Point mutations in a minibinder against ribosome hibernation promoting factor

The target was ribosome hibernation promoting factor from Verrucomicrobiaceae.

Target sequence: MQLHLSPRNLKLTAAIHQYAAEKVLHLEDLAEEIMAAHVVLINDEAARAQKKFTVKAHLAVPGPDIHAQESGEDLYAALDKVTAKLARQLRKRHTALIDKKRQKKQRLKEAAKKRGA

Starting minibinder: SSSSSEVEYVARKLRRFLREYFDPEAADRLADAFKRNPDASEEELLRALRRVSSDEEAVQMAFSFFKKWRRRQ

A model of the two together, with the target as the first chain:
């Protein structure tokens, strides 16, 4: 999957880039259907210290896209929280997709019986 | 065909995604190039995408959508 990082009011150091890339690209271990990811890293000088950093993530996936956002005093902690939210949403989406496919298969089976009769 | 319908769906998704983060005209050109080349090889598609945009990051995003879509086929 292709990942794009957009820094806002902060320097995107090699350390930040590597950490963000490792955390986000490991999401492919949970769901290989991720088409692309965009992550915005924000240093909000106007915010309180506890919300100094905001991380916004956007995953392009089949169906509605997945978004997550977290803020914190520590950029790395905010990245960890965002990727945990993304992982939870990816797992939930996968379970719902399996159930929906099962239900669709059953409906098609019943519809075919009615037409064949 | 069903692959035609799926290409159109993925192209619309690509267009919306790119328009959020890149130049809207480049996003449109890349999504249209993707849609017009459903049977292209990876090399052929990458050339087609590069013909319509010099923004290599946007090109690579569009190419990622293509590669993921192909795996699902």
């Amino acid at each position: 999957m292709q990942l794009h990082l957009s820094p806002r009011n902060l320097k995107l150091t090699a350390a930040i880039h590597q950490y963000a890339a490792e955390k986000v690209l490991h999401l492919e271990d949970l769901a290989e259907e991720i088409m692309a990811a965009h992550v915005v890293l924000i240093n909000d000088e106007a915010a309180r210290a506890q919300k100094k950093f905001t991380v916004k993530a956007h995953l392009a996936v089949p169906g509605p896209d997945i978004h997550a956002q977290e803020s914190g005093e520590d950029l790395y902690a905010a990245l960890d929280k965002v990727t945990a939210k993304l992982a939870r949403q990816l797992r939930k989406r996968h379970t719902a997709l399996i159930d929906k496919k099962r239900q669709k298969k059953q409906r098609l089976k019943e519809a075919a019986k009615k037409r064949g009769a | 065909s069903s692959s035609s319908s799926e290409v159109e769906y993925v192209a619309r998704k690509l267009r919306r995604f790119l328009r959020e983060y890149f130049d809207p005209e480049a996003a449109d050109r890349l999504a249209d190039a993707f849609k017009r080349n459903p049977d292209a090889s990876e090399e052929e598609l990458l050339r087609a995408l590069r013909r319509v945009s010099s923004d290599e990051e946007a090109v690579q995003m569009a190419f990622s959508f293509f590669k993921k879509w192909r795996r699902r086929q």

All structures and binding effects described here were predicted by computation, and none was measured at the bench.

1. K68R was predicted to weaken binding severely compared with the starting design, which remained the incumbent. From the binder's helix 4, K68 had formed a salt bridge with target E28, hydrogen-bonded to the backbone of E32 and lain against M1, I34 and M35. With arginine, no reliable binding mode emerged. The charge was unchanged, so the broader guanidinium group may have fitted poorly where lysine's compact tip had sat.

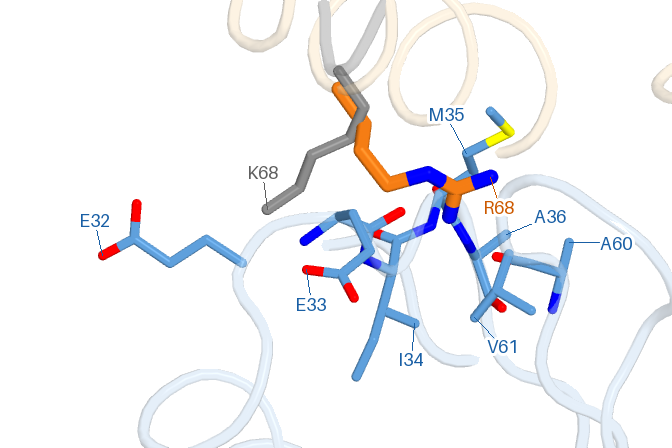
K68R overlaid on the incumbent's pose, with the old side chain gray, the new one orange and target residues, including E32, I34 and M35, blue. Only one of the repeated predictions is pictured each time, with dashes for its possible hydrogen bonds; the text follows the consensus of the predictions, so the two can differ.

2. F65K was predicted to destabilize the complex greatly. The binder's F65, also in helix 4, had rested on a nonpolar patch formed by target M35, A36 and A60. The lysine design could not be placed with confidence, plausibly because covering that patch would have buried a charge.

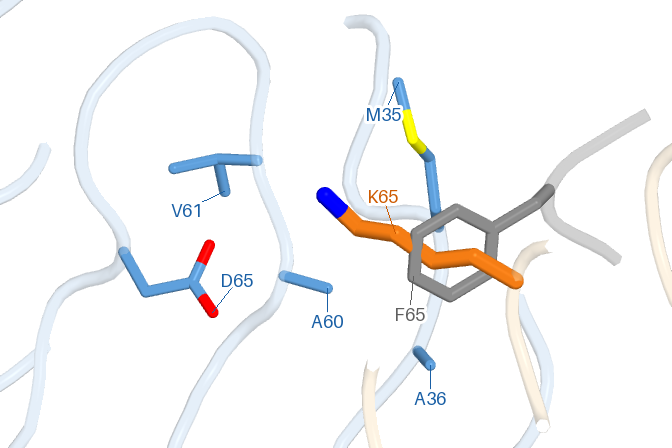
F65K with target M35, A36, A60, V61 and D65.

3. E20A was predicted to be tolerated, with no real gain, so the incumbent stayed. In the binder's helix 1, E20 had hydrogen-bonded to target H58, whereas alanine made no persistent contact. Binder K13 also lost its packing against target M35. Neither interaction seemed to contribute much.

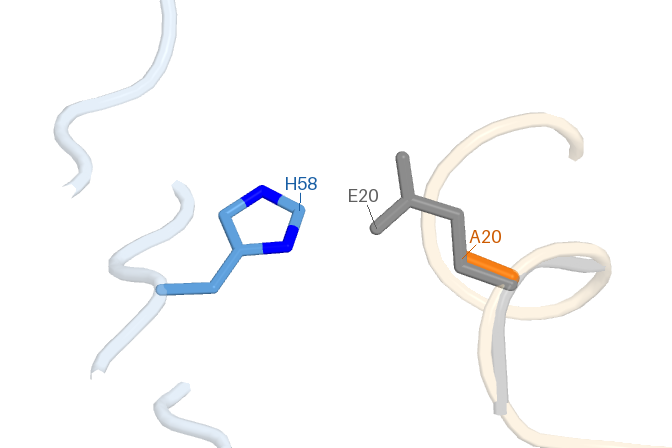
E20A beside target H58.

4. M61S was predicted to impair binding and was dropped. The methionine in the binder's helix 4 had lain along target Q2, L3 and H4, and with serine the pose became uncertain. A small polar side chain probably covered too little of this strand.

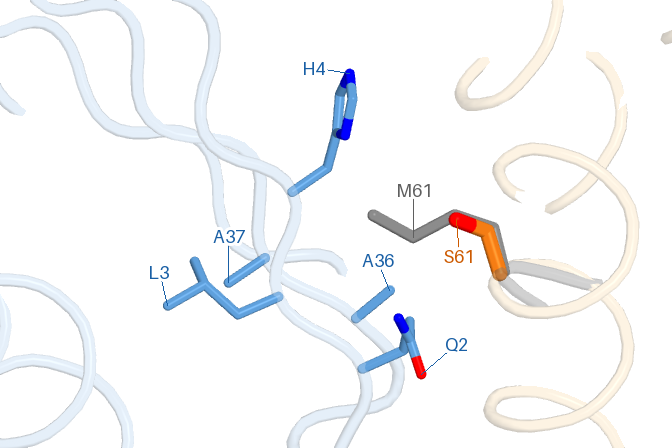
M61S overlaid on the incumbent's pose, near target Q2, L3 and H4.

5. E20F was predicted to be highly damaging. The incumbent's hydrogen bond to target H58 was no longer possible, and the design found no dependable pose. Since alanine had given up the same bond harmlessly, the likelier problem was fitting a bulky ring at this position.

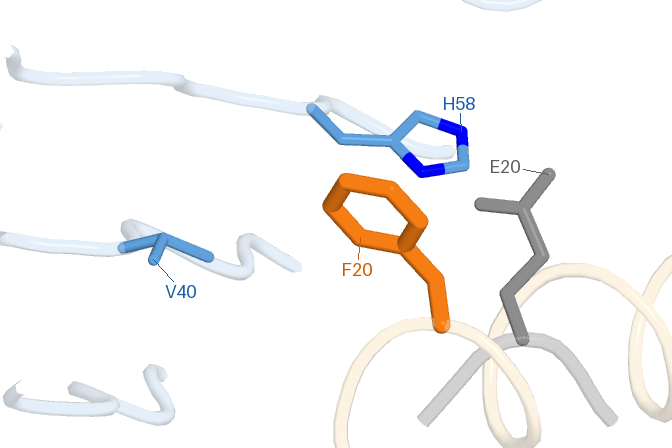
E20F with target V40 and H58.

6. With M61F, binding was predicted to weaken sharply. Methionine's contacts with target Q2, L3 and H4 gave way to a poorly defined complex. Hydrophobicity alone was apparently insufficient, and a rigid aromatic ring may have been unable to follow the strand's surface.

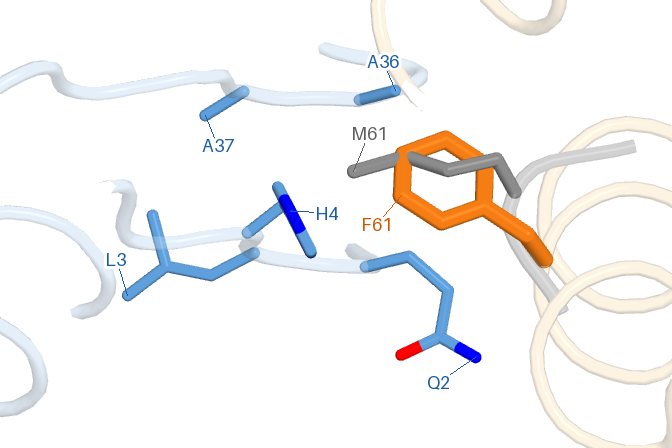
M61F with target Q2, L3, H4, A36 and A37.

7. F65H was predicted to impair binding severely. Histidine kept a ring where phenylalanine had covered target M35, A36 and A60, but gave no trustworthy pose. Its smaller, more polar ring was presumably a poor match for methionine and alanine side chains.

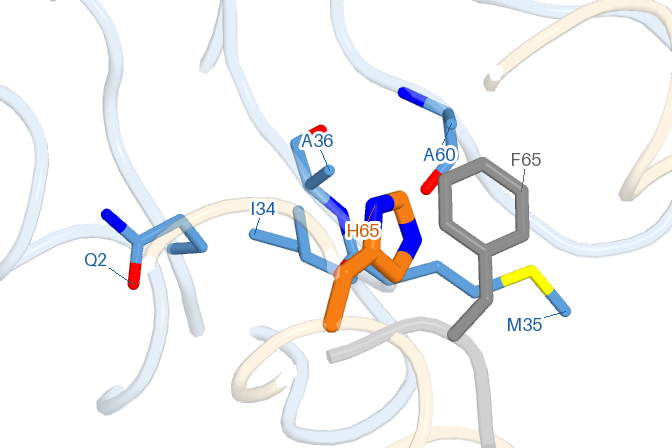
F65H overlaid on the incumbent's pose, near target M35, A36 and A60.

8. For F65N, the prediction was a strongly destabilized complex, and the starting design remained the incumbent. No convincing arrangement replaced phenylalanine's packing on target M35, A36 and A60. Together with lysine and histidine, asparagine suggested that this patch needed a large nonpolar partner.

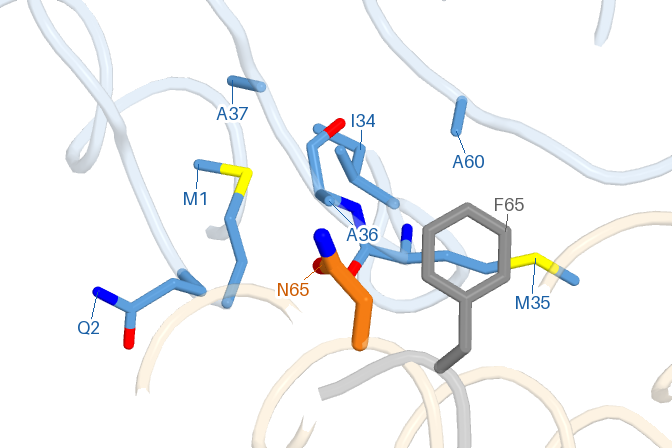
F65N overlaid on the incumbent's pose, near target I34, M35, A36 and A60.

9. E57S was predicted to improve binding, and this design became the incumbent. In the binder's helix 4, E57 had leaned on target H4, which serine only grazed, and binder K13 lost its packing against target M35. These reduced contacts did not explain the gain. One possibility was that glutamate had paid a cost for shedding water without earning a salt bridge.

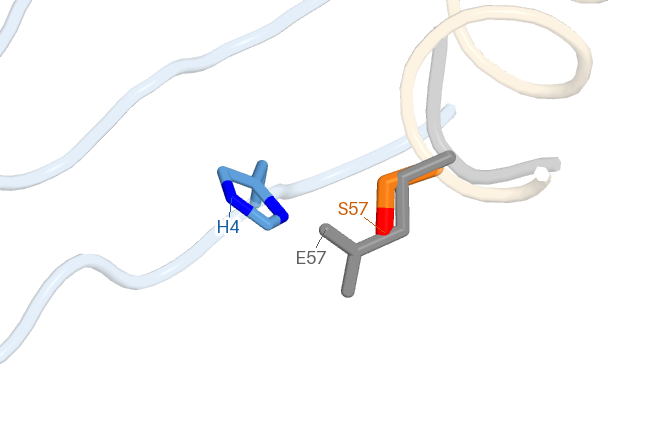
E57S beside target H4.

10. Q60R, added to the E57S incumbent, was predicted to leave binding about the same and was not kept. Glutamine and arginine both rested against target Q2 from the binder's helix 4. The added charge found no partner, consistent with the neutral result.

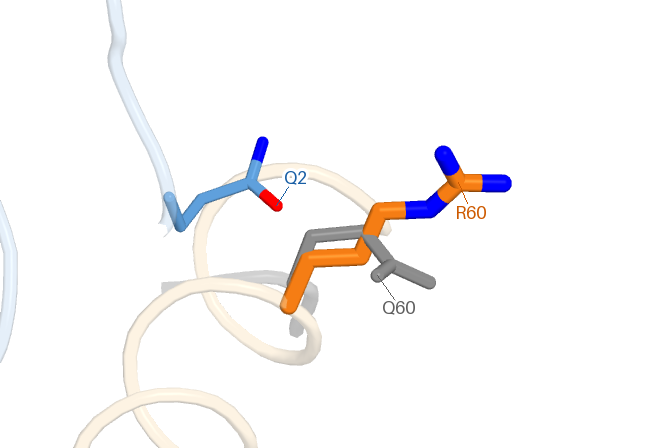
Q60R beside target Q2.

11. F17L was predicted to be very damaging. From the binder's helix 1, F17 had spanned target A36, A37, H58 and A60 on the face of the sheet. The leucine design had no well-defined pose. Small alanines leave a flat surface, which a broad aromatic ring probably covered better than a branched side chain could.

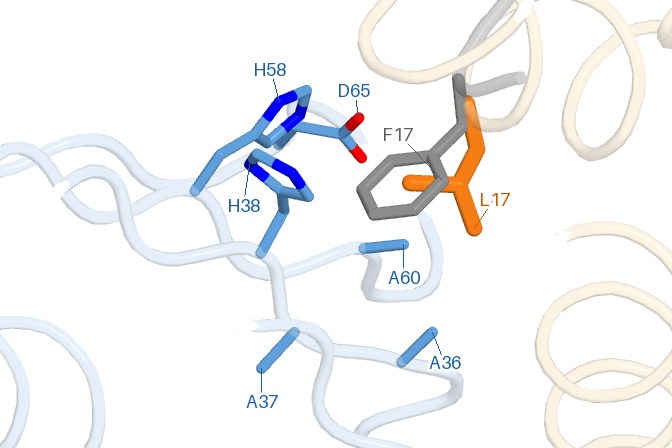
F17L overlaid on the incumbent's pose, near target A36, A37, H58 and A60.

12. K68S was predicted to weaken binding, so lysine stayed. Serine touched target E33 and M35 but lacked the salt bridge to E28 and the hydrogen bond to the E32 backbone. Elsewhere, binder R71 gained a salt bridge with target E33, binder K13 regained contact with target M35, and binder Y9 lost its bond to the backbone of target G63. The new contacts apparently could not make up for those lost.

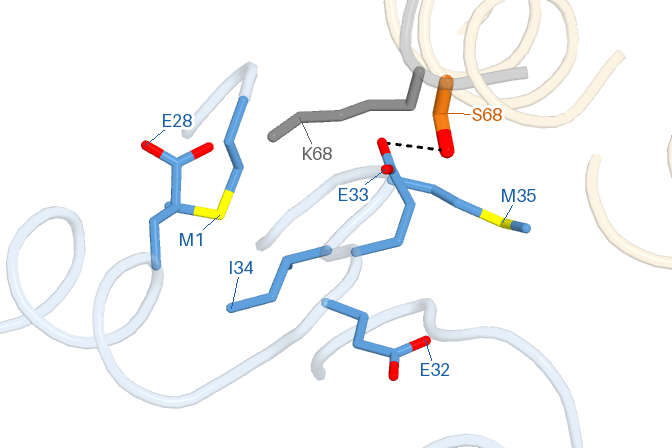
K68S with target E28, E32, E33 and M35.

13. K13A was predicted to destabilize the complex drastically. In the binder's helix 1, K13 had reached a target loop, hydrogen-bonding to the backbones of V61 and G63 and pairing with D65. Alanine could do none of this, and the binder's placement became unreliable. The lysine's charged tip likely served as an anchor.

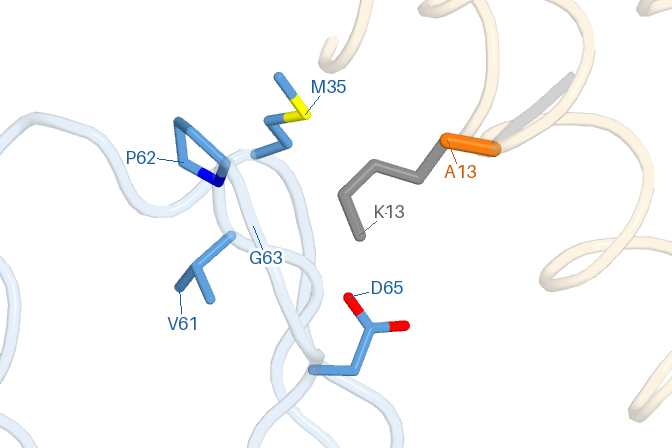
K13A overlaid on the incumbent's pose, near target V61, G63 and D65.

14. Y21F was predicted to strengthen binding and joined E57S in the incumbent. Sitting in a binder loop, Y21 had contacted target H38 and H58 and hydrogen-bonded to H58. Phenylalanine lay against target H4 and H38 instead, while binder E20 gained a hydrogen bond to H38 and packing against H58. Binder F22 and K68 lost contact with target H4 and M1, respectively, and binder S64 lost its bond to the target Q2 backbone. Removing the hydroxyl may have let the ring and E20 settle more favorably among the histidines.

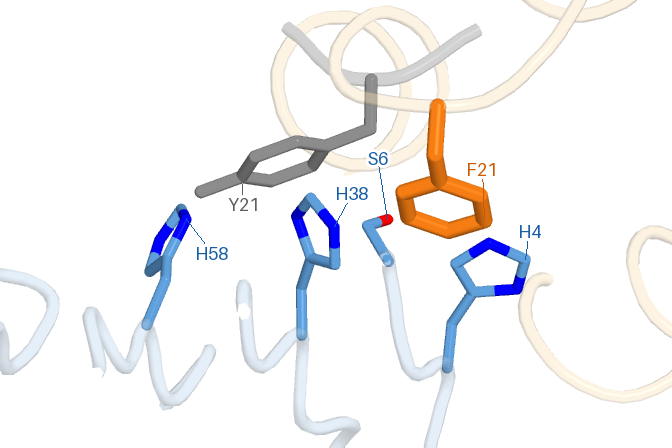
Y21F with target H4, S6, H38 and H58.

15. Q60R, this time alongside E57S and Y21F, was predicted to be tolerated without benefit, and the incumbent was unchanged. Both glutamine and arginine merely brushed target Q2, suggesting a peripheral role for this binder position.

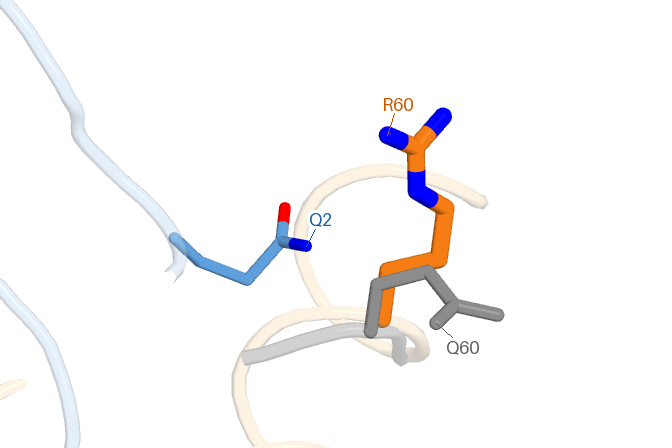
Q60R with target Q2.

16. M61I was predicted to stabilize the complex and was carried forward. In the incumbent, binder M61 packed only against target Q2, and isoleucine did the same, so the contacts left the gain unexplained. Isoleucine may have supplied the nonpolar bulk that serine lacked, with less flexibility than methionine and without phenylalanine's wide ring.

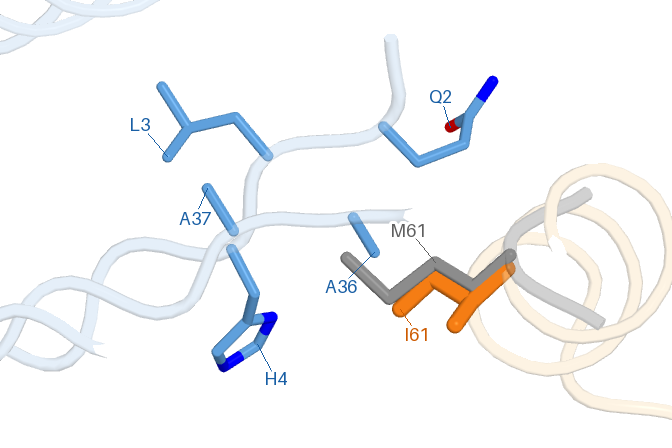
M61I with target Q2, L3, H4, A36 and A37.

The best design overall combined E57S, Y21F and M61I, and was predicted to bind far better than the starting minibinder.

Final sequence: SSSSSEVEYVARKLRRFLREFFDPEAADRLADAFKRNPDASEEELLRALRRVSSDESAVQIAFSFFKKWRRRQ

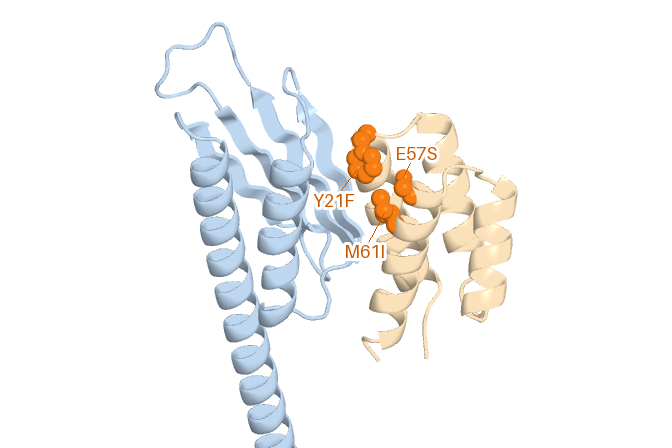
The whole final complex, with the target pale blue, the binder pale orange and the side chains changed by Y21F, E57S and M61I as orange spheres.

For this target, the predictions favored a binder with aromatic rings over the sheet and lysines reaching the loops. Binder F17 covered target A36, A37, H38, H58 and A60, while binder F65 covered target M35 and A60. Binder K13 engaged target D65 and the V61 and G63 backbones, and binder K68 engaged target E28 and the E32 backbone. Every replacement tried at these four positions was predicted to impair binding, even the conservative F17L and K68R.

Around that core, the predictions preferred phenylalanine to tyrosine at binder position 21, next to the target's histidines. They also favored a small, neutral serine over glutamate at binder position 57 and a medium-sized aliphatic side chain at 61, where isoleucine did best. Binder position 60 accepted glutamine or arginine. Position 20 accepted glutamate or alanine, although alanine was tried only before Y21F gave E20 additional contacts. The binder changes to avoid, by these predictions, were polar or charged residues at 65, loss of the ring at 17, replacement of either anchoring lysine, phenylalanine at 20 or 61, and serine at 61.